Engineering an antibody Fv against a STAS/SEC14 domain protein

A protein surface that mixes helices and loops poses a chemical problem: nonpolar side chains gain from being covered, while polar groups give up water when buried and need replacement partners. The site considered here is such a surface, on a STAS/SEC14 domain-containing protein from Hymenobacteraceae. Every structure and binding outcome described is a computational prediction, not a measurement.

Target sequence: MLAQEQSTVLQFGQASLRLVYDAKNGWIYGDWIGVHSLNSIQKGMNTLLEWIQQTGASKYLSDNTNIVGGWNTANEWLADVWTPLAVDAGMRYVAHVLAPGIFGQMSMEALEPQINNMVTLQLFDSIEDAQHWLSEQ

Starting Fv: VH: DVQLQQSGAELVRPGASVKLSCKASGYTITDSIVHWVKQTPVHGLEWIGAILVLFDHTAYSQKFKGKATKTADKSSSTAYMELRSLTSEDSAVYYCTIAEPDHDYMQYWGQGTLVTVSS VL: DIVMTQSPKSMSMSVGERVTLSCKASENVRNFLSWYQQKPEQSPKLLIYGASNRATGVPDRFTGSGSATDFTLTLSSVQAEDLADYYCGQFVRLPVTFGAGTKLELK

A model of the two together, with the target as the first chain:
Amino acid sequence: MLAQEQSTVLQFGQASLRLVYDAKNGWIYGDWIGVHSLNSIQKGMNTLLEWIQQTGASKYLSDNTNIVGGWNTANEWLADVWTPLAVDAGMRYVAHVLAPGIFGQMSMEALEPQINNMVTLQLFDSIEDAQHWLSEQ
Amino acid sequence: DVQLQQSGAELVRPGASVKLSCKASGYTITDSIVHWVKQTPVHGLEWIGAILVLFDHTAYSQKFKGKATKTADKSSSTAYMELRSLTSEDSAVYYCTIAEPDHDYMQYWGQGTLVTVSS
Amino acid sequence: DIVMTQSPKSMSMSVGERVTLSCKASENVRNFLSWYQQKPEQSPKLLIYGASNRATGVPDRFTGSGSATDFTLTLSSVQAEDLADYYCGQFVRLPVTFGAGTKLELK
């Protein structure tokens, strides 16, 4: 397990993912920025999975405040492939900060019923509420 | 060149149902959201709901839950909306409109379908 | 639901005049605000997206401005073909909501 906060930025053209291991709170923070493709989502989520495996963190804070558009093309892979692997690695709780905009909201609404039997997932309009909830899990 | 062709005008009796269609040409709707919008002189533009086609996931305005049902056929790039238990309040022009994957606004609009409910 | 309030309800203008239309949101919609033009017997047409970006083919006499809750559509010099109904709509979250519209008429 990591003893200190770590961060990295994965760059996908104009889009990015910043991953932060918050050692104080014991969760991984993902800051998704810009327009993402299936490929960029898979690369970002697989790096997140590696971090879950290395840290043993059971909590993930997914921040979509700055994402643009939706990720519905990735939902099948997220539900059928990634989430089972993350649960096997120890993930239990996901706090998700919703993207502004219709596409992101509908993408998450489509994903939620496919994964909520595997993890405890809660959706939030603000990162502050998401952090508060996640700290109590 | 993107075009949305909607089905023709409908004259129906109260209590009946109608199924409207919206076919995209020059565009594949699979990764898109198809919205449906009602227009009347009294209420202007009202959002009915939308379908995220890839996952067959729907969202509805609370006013239209139970009134409208949306489906889509990916292979023909056609979206459908069924309105049921029609009343005179359902008489309107109905539009389909599409948001592209990278955008949250209604960029392409169909020509509209007039539905008239009369006894 | 986010309420979109447009003003004025209608206005009569002469060709060449500057027109300013207002759209106010009941909650912060950031820049997820679009403007639509609708001429008689036609479907709505996208004019402005993201509060201030002109859609392809829209003349530069149309200018969108504002953010958060207060938005303005300005026509710098109204032309005869600009006589239409104008609607704003927010796309920040579901349900999508529209203003009641502003009718622009020729004197």

Residues are numbered sequentially along each chain, not by an antibody convention. Binder residues are marked VH or VL. Each design is built on and compared with the baseline, the best design up to that point.

Design 1. VH His35Thr replaces a CDR-H1 residue that only grazes target Ile102. The substitution is computed to be strongly unfavorable. Threonine makes no steady contact, VH His57 loses its hydrogen bond to target Glu109, and VL Phe91 parts from target Ile102. These indirect losses suggest that the histidine supports the shape of the binding surface.

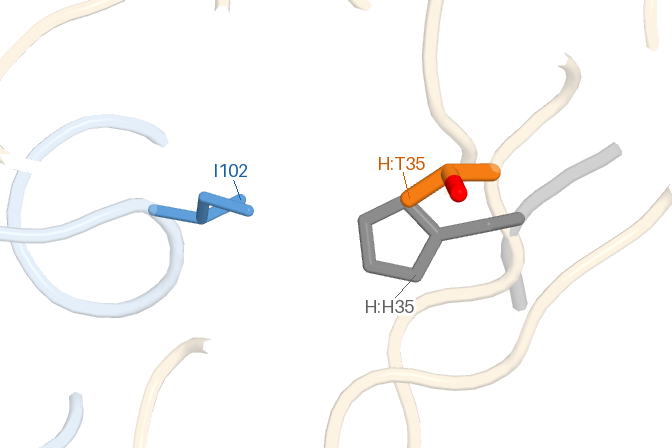
VH His35Thr near target Ile102, with the old side chain gray, the new one orange and target residues blue. Here and below, any dashes link polar atoms that lie close in one sampled model; the description keeps to bonds found in a majority of the models.

Design 2. In VH Phe55Tyr/VL Arg93Phe, the original CDR-H2 phenylalanine rests against target Asn75, Glu76, Ala110 and Gln114, while the CDR-L3 arginine brushes target Ile102 and Gln105. Together the substitutions are computed to be strongly unfavorable. The tyrosine hydrogen-bonds to the target Asn72 backbone but leaves Glu76 and Gln114. VL Phe93 lies near target Asp125, where losing a positive charge may be costly, though neither substitution is isolated.

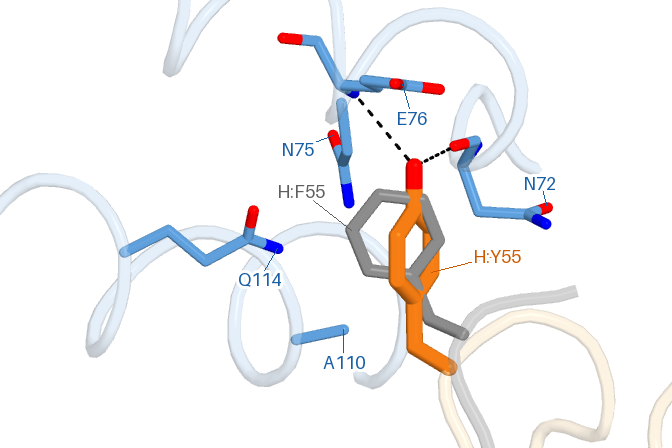
VH Phe55Tyr with target Asn72, Asn75, Glu76, Ala110 and Gln114.

Design 3. VH Asp31Asn/Phe55Thr changes the same ring, along with a CDR-H1 aspartate in light contact with target Asn72, Thr73 and Phe103. The computed effect is neutral. VH Asn31 only skims target Phe103, and VH Thr55 only skims target Asn72. Unless the substitutions offset each other, the ring's broad contact appears dispensable.

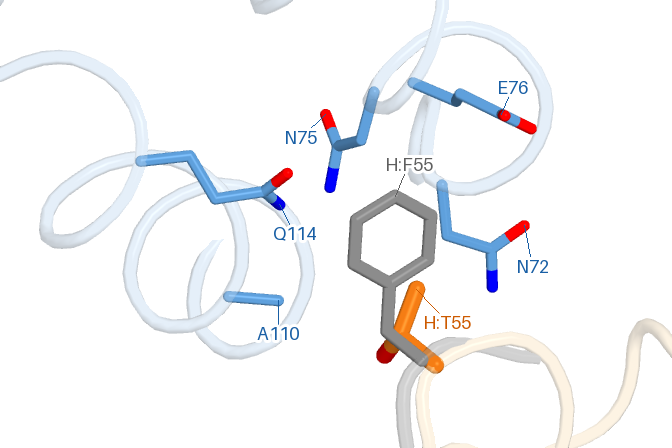
VH Phe55Thr with target Asn72, Asn75, Glu76, Ala110 and Gln114.

Design 4. VH Ile33Tyr/VL Leu94Tyr alters two aliphatic residues. The CDR-H1 isoleucine sits against target Ile102, Phe103 and Met106; the CDR-L3 leucine touches target Ile102 and hydrogen-bonds through its backbone to Gln105. This pair is computed to be strongly unfavorable. No reliable bound arrangement emerges, so crowding by the larger rings is only a conjecture.

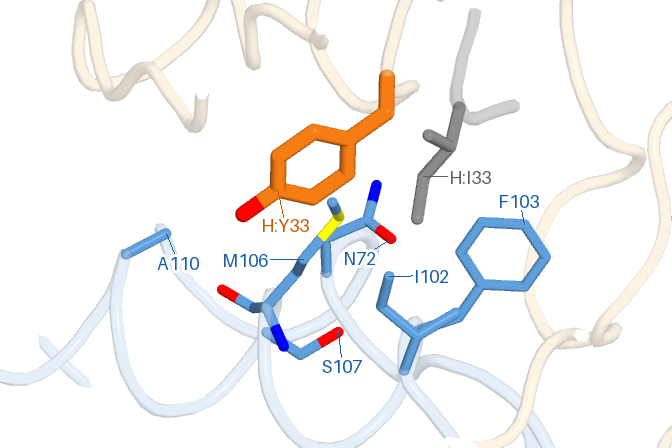
VH Ile33Tyr with nearby target residues, including Ile102, Phe103 and Met106.

Design 5. VL Phe32Leu exchanges a CDR-L1 ring that covers target loop residues Pro100 and Gly101. The change is computed to be neutral. Leucine keeps only the proline contact, suggesting that a smaller nonpolar side chain suffices.

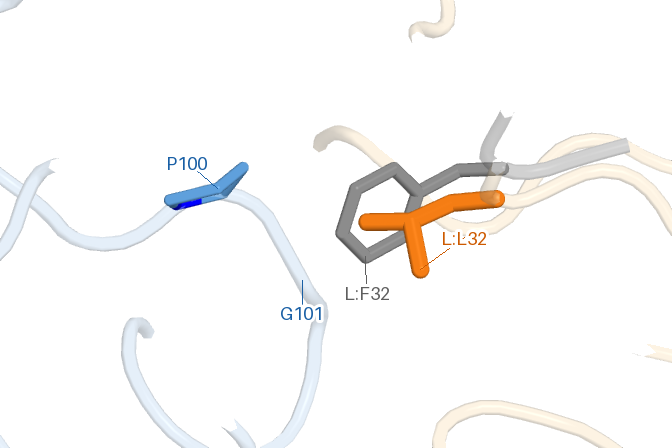
VL Phe32Leu beside target Pro100 and Gly101.

Design 6. VH Asp102Glu/VL Phe91Trp lengthens a CDR-H3 acid with no steady target contact and enlarges a CDR-L3 ring that leans on target Ile102. Predicted binding is essentially unchanged. The glutamate grazes target Phe103, and the tryptophan meets target Gly101 and Ile102 only lightly. VH His35 closes on target Ile102 and VH Ala59 on Met106, perhaps compensating.

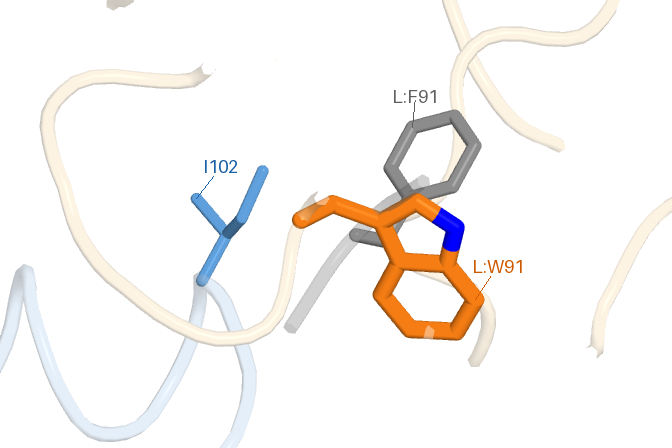
VL Phe91Trp beside target Ile102.

Design 7. VH Phe55His/Ala99Ser replaces the ring lying against target Asn75, Glu76, Ala110 and Gln114, and a CDR-H3 alanine just within reach of target Phe103. The combination is computed to be favorable and becomes the baseline. VH His55 settles against target Asn72 and VH Ser99 against Phe103. CDR-H3 also gains contact through VH Asp102 with target Gly69 and through VH Asp104 with target Ile102. A polar ring near the asparagine and a closer-fitting loop are both plausible causes.

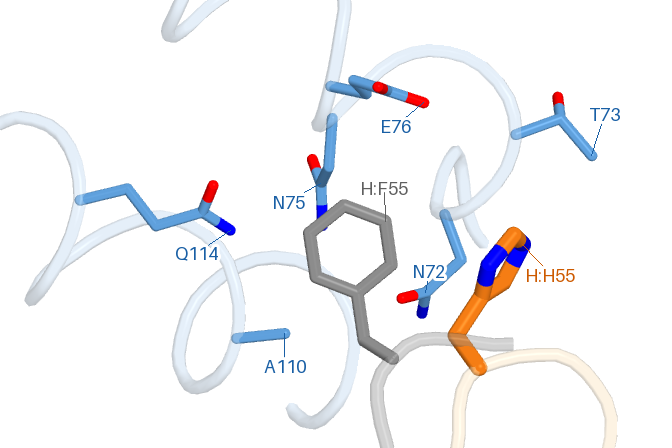
VH Phe55His with target Asn72, Thr73, Asn75, Glu76, Ala110 and Gln114.

Design 8. VH His57Val changes a CDR-H2 residue that, in this baseline, contacts target Ala110. The substitution is computed to be neutral. Valine touches both Ala110 and Met106 of the target, but CDR-H3 loses hydrogen bonds to the target backbone at Gly70 and Phe103. The gains and losses may cancel.

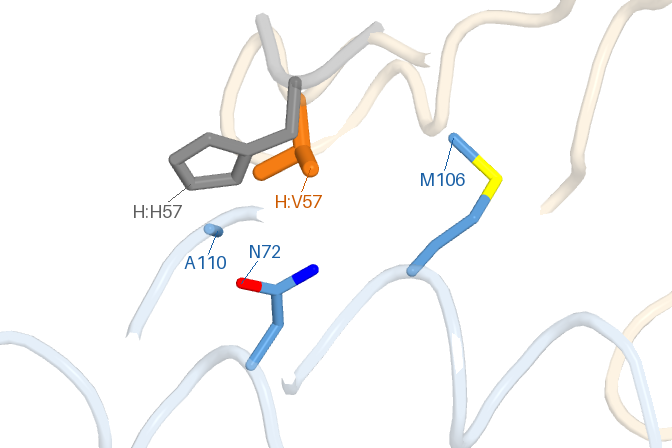
VH His57Val with target Asn72, Met106 and Ala110.

Design 9. In VH Asp104Val/VL Val92Tyr, the original CDR-H3 aspartate hydrogen-bonds to the backbone of target Ile102 and Phe103. The CDR-L3 valine rests on target Pro100, its backbone bonding to Gly101 and Gln105. Computation finds this pair unfavorable. The tyrosine keeps the Pro100 and Gly101 interactions but not the Gln105 bond, while VH Val104 merely brushes Phe103. A carboxylate suits the exposed backbone NH groups at the start of a helix, so its removal is a likely, though unisolated, cause.

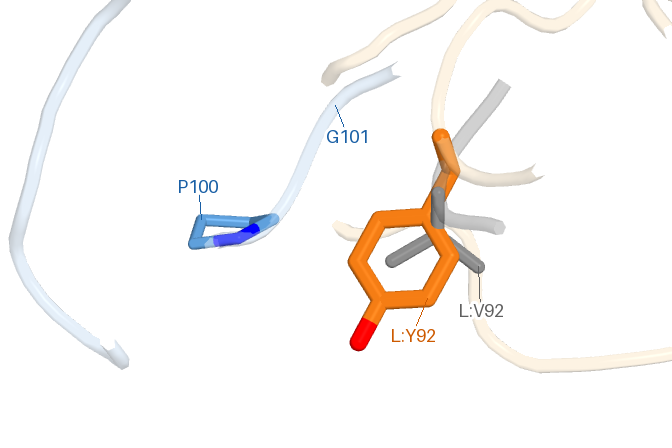
VL Val92Tyr beside target Pro100 and Gly101.

Design 10. VH Pro101Leu replaces a CDR-H3 proline at the fringe of target Phe103. The computed result is neutral. Leucine makes fuller contact with that ring, but hydrogen bonds to target Gly70, Phe103 and Gln105 disappear elsewhere, possibly offsetting the added packing.

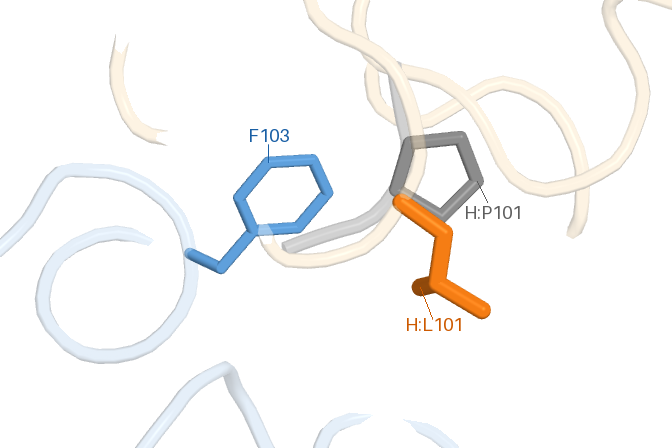
VH Pro101Leu beside target Phe103.

Design 11. VH Ile33Phe/His57Asn changes the isoleucine spanning target Ile102, Phe103 and Met106, and the histidine next to target Ala110. The design is computed to be unfavorable. Phenylalanine keeps the same partners, and asparagine adds a hydrogen bond to target Asn72 and contact with Met106. CDR-H3 loses the same bonds as in neutral design 8, so the contacts do not readily explain the decline.

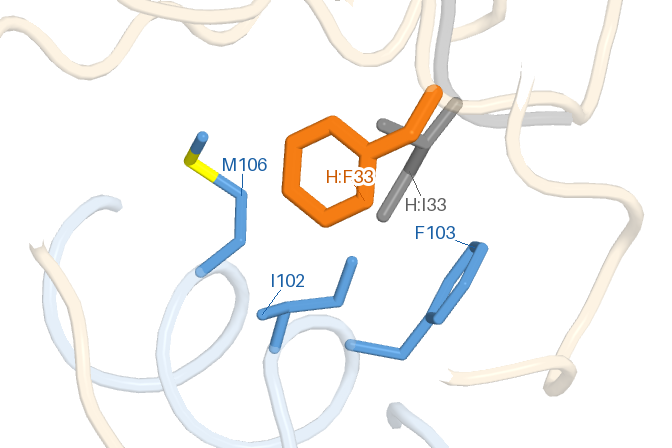
VH Ile33Phe with target Ile102, Phe103 and Met106.

Design 12. VH Leu52Asp/VL Val92Ile alters a CDR-H2 leucine lying against target Asn72 and Met106, and the valine on target Pro100. This pair is computed to be favorable, and both substitutions enter the baseline. The aspartate retains only slight contact. The isoleucine preserves the Pro100 contact and the backbone bond to Gly101, and neighboring VL Arg93 now bonds to the target Ala99 backbone. VH His35 also meets target Ile102, although bonds to target Gly70 and Gln105 are lost. Better seating of CDR-L3 may contribute, but the credit cannot be divided.

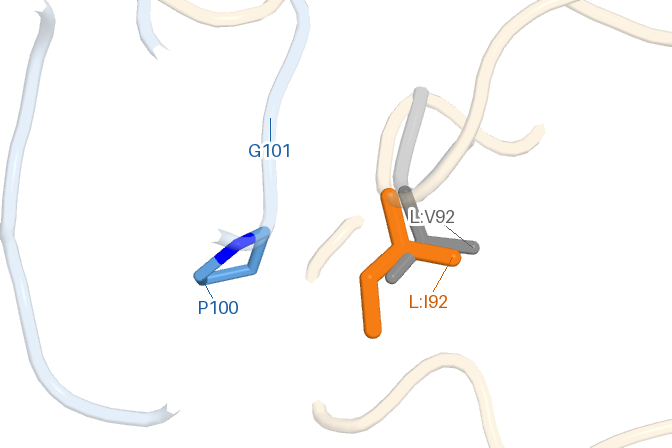
VL Val92Ile beside target Pro100 and Gly101.

Design 13. VH Asp102Leu replaces the CDR-H3 acid now touching target Gly69. On its own, the substitution is computed to be favorable, and it is carried forward. Leucine reaches target Val35, and VL Leu94 regains its backbone bond to target Gln105. Since glutamate here was part of a neutral design, the gain probably comes from nonpolar character and not simply added size.

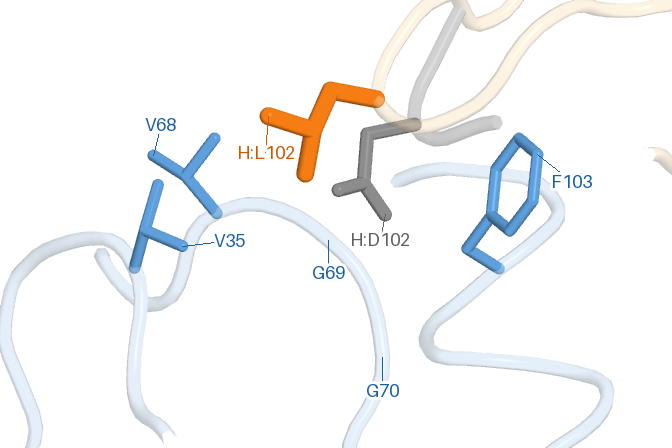
VH Asp102Leu with target Val35, Val68, Gly69, Gly70 and Phe103.

Design 14. VH Ser99Val/VL Ile92Gly changes the serine against target Phe103 and the isoleucine against target Pro100. The computed effect is strongly unfavorable. Valine still touches Phe103, but glycine loses the Pro100 contact and trades the Gly101 bond for one to Gln105. VH Ile33 parts from target Ile102, and VH His55 loses hydrogen bonds to target Thr73. Glycine may loosen CDR-L3, though the branched valine could also disturb CDR-H3.

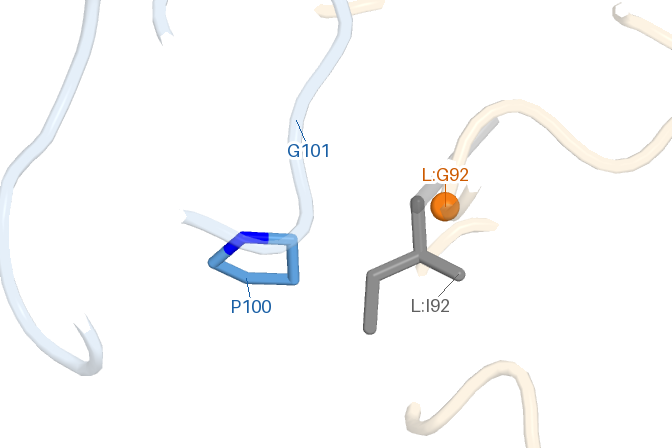
VL Ile92Gly beside target Pro100 and Gly101.

Design 15. VH Glu100Trp/VL Leu94Tyr replaces a CDR-H3 glutamate that grazes target Phe103 and the leucine fitted against target Ile102 and Gln105. These substitutions are computed to be strongly unfavorable. Tryptophan remains peripheral, while tyrosine leaves Ile102 for Met106 and hydrogen-bonds to target Glu109. VH Ala50 loses target Met106, and VH His55 its bonds to Thr73. Together with design 4, this suggests that tyrosine fits poorly at VL 94, although it is never tested alone.

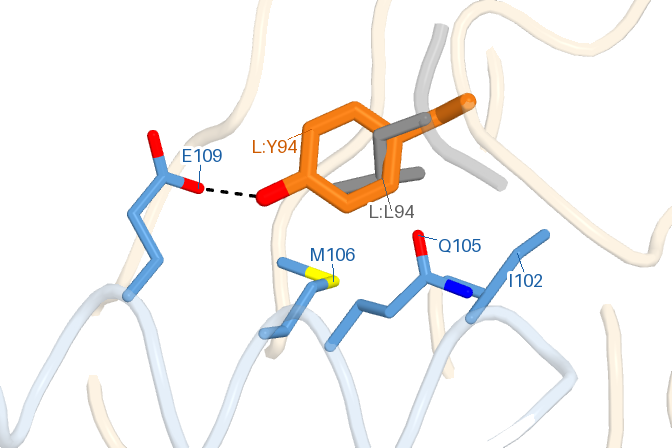
VL Leu94Tyr with target Ile102, Gln105, Met106 and Glu109.

Design 16. VL Ile92Leu/Val96Asp changes CDR-L3 residues that contact target Pro100 and Ile102, respectively. The pair is computed to be strongly unfavorable. The Fv adopts a different pose, in which leucine keeps Pro100 but loses the Gly101 bond, and aspartate hardly reaches Ile102. Placing a charge against this nonpolar side chain is a plausible cause, though the leucine may contribute.

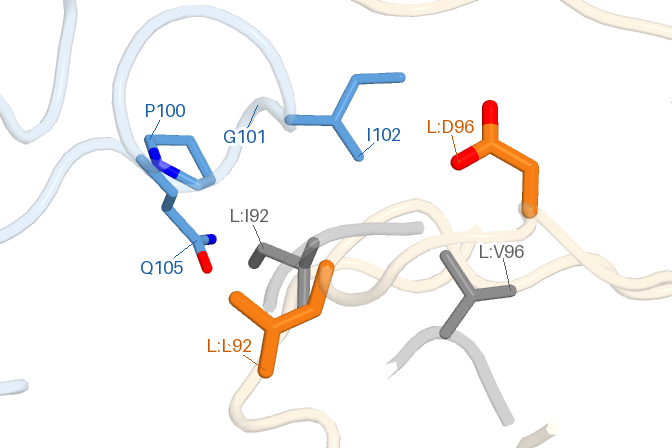
VL Ile92Leu/Val96Asp with target Pro100, Gly101, Ile102 and Gln105.

The best design overall is design 13, carrying VH Leu52Asp/Phe55His/Ala99Ser/Asp102Leu and VL Val92Ile. Its interface is confidently modeled, and its predicted binding is far better than that of the starting Fv.

Final Fv: VH: DVQLQQSGAELVRPGASVKLSCKASGYTITDSIVHWVKQTPVHGLEWIGAIDVLHDHTAYSQKFKGKATKTADKSSSTAYMELRSLTSEDSAVYYCTISEPLHDYMQYWGQGTLVTVSS VL: DIVMTQSPKSMSMSVGERVTLSCKASENVRNFLSWYQQKPEQSPKLLIYGASNRATGVPDRFTGSGSATDFTLTLSSVQAEDLADYYCGQFIRLPVTFGAGTKLELK

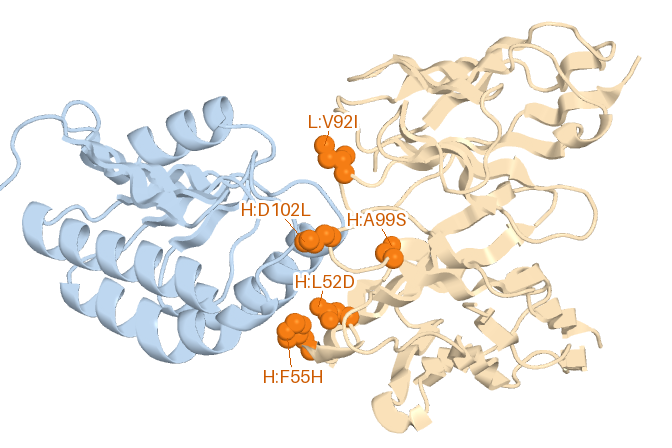
The final complex, with the target pale blue, the binder pale orange and side chains that differ from the start shown as orange spheres.

The predictions favor a closely fitted, largely nonpolar cover for target Pro100, Ile102, Phe103 and Met106. VH Ile33 and His35, with VL Phe91, Leu94 and Val96, surround target Ile102. Small VH Ser99 meets Phe103, VH Ala50 and Ala59 meet Met106, and VL Phe32 and Ile92 cover Pro100. The best-isolated gain comes from a nonpolar side chain at VH 102, facing target Val35.

The favored polar groups have specific partners. VH Asp104 bonds to the target backbone at Ile102 and Phe103, the VL 92 backbone to target Gly101, and VH His55 to target Thr73. VL Arg93 forms a salt bridge with target Asp125, while VH 57 and VL 32 tolerate smaller aliphatic residues. The predictions disfavor threonine at VH 35 and, on the less certain evidence of paired substitutions, aromatic rings at VH 33 and VL 94, glycine at VL 92, a charge at VL 96, and removal of the charges at VH 104 and VL 93.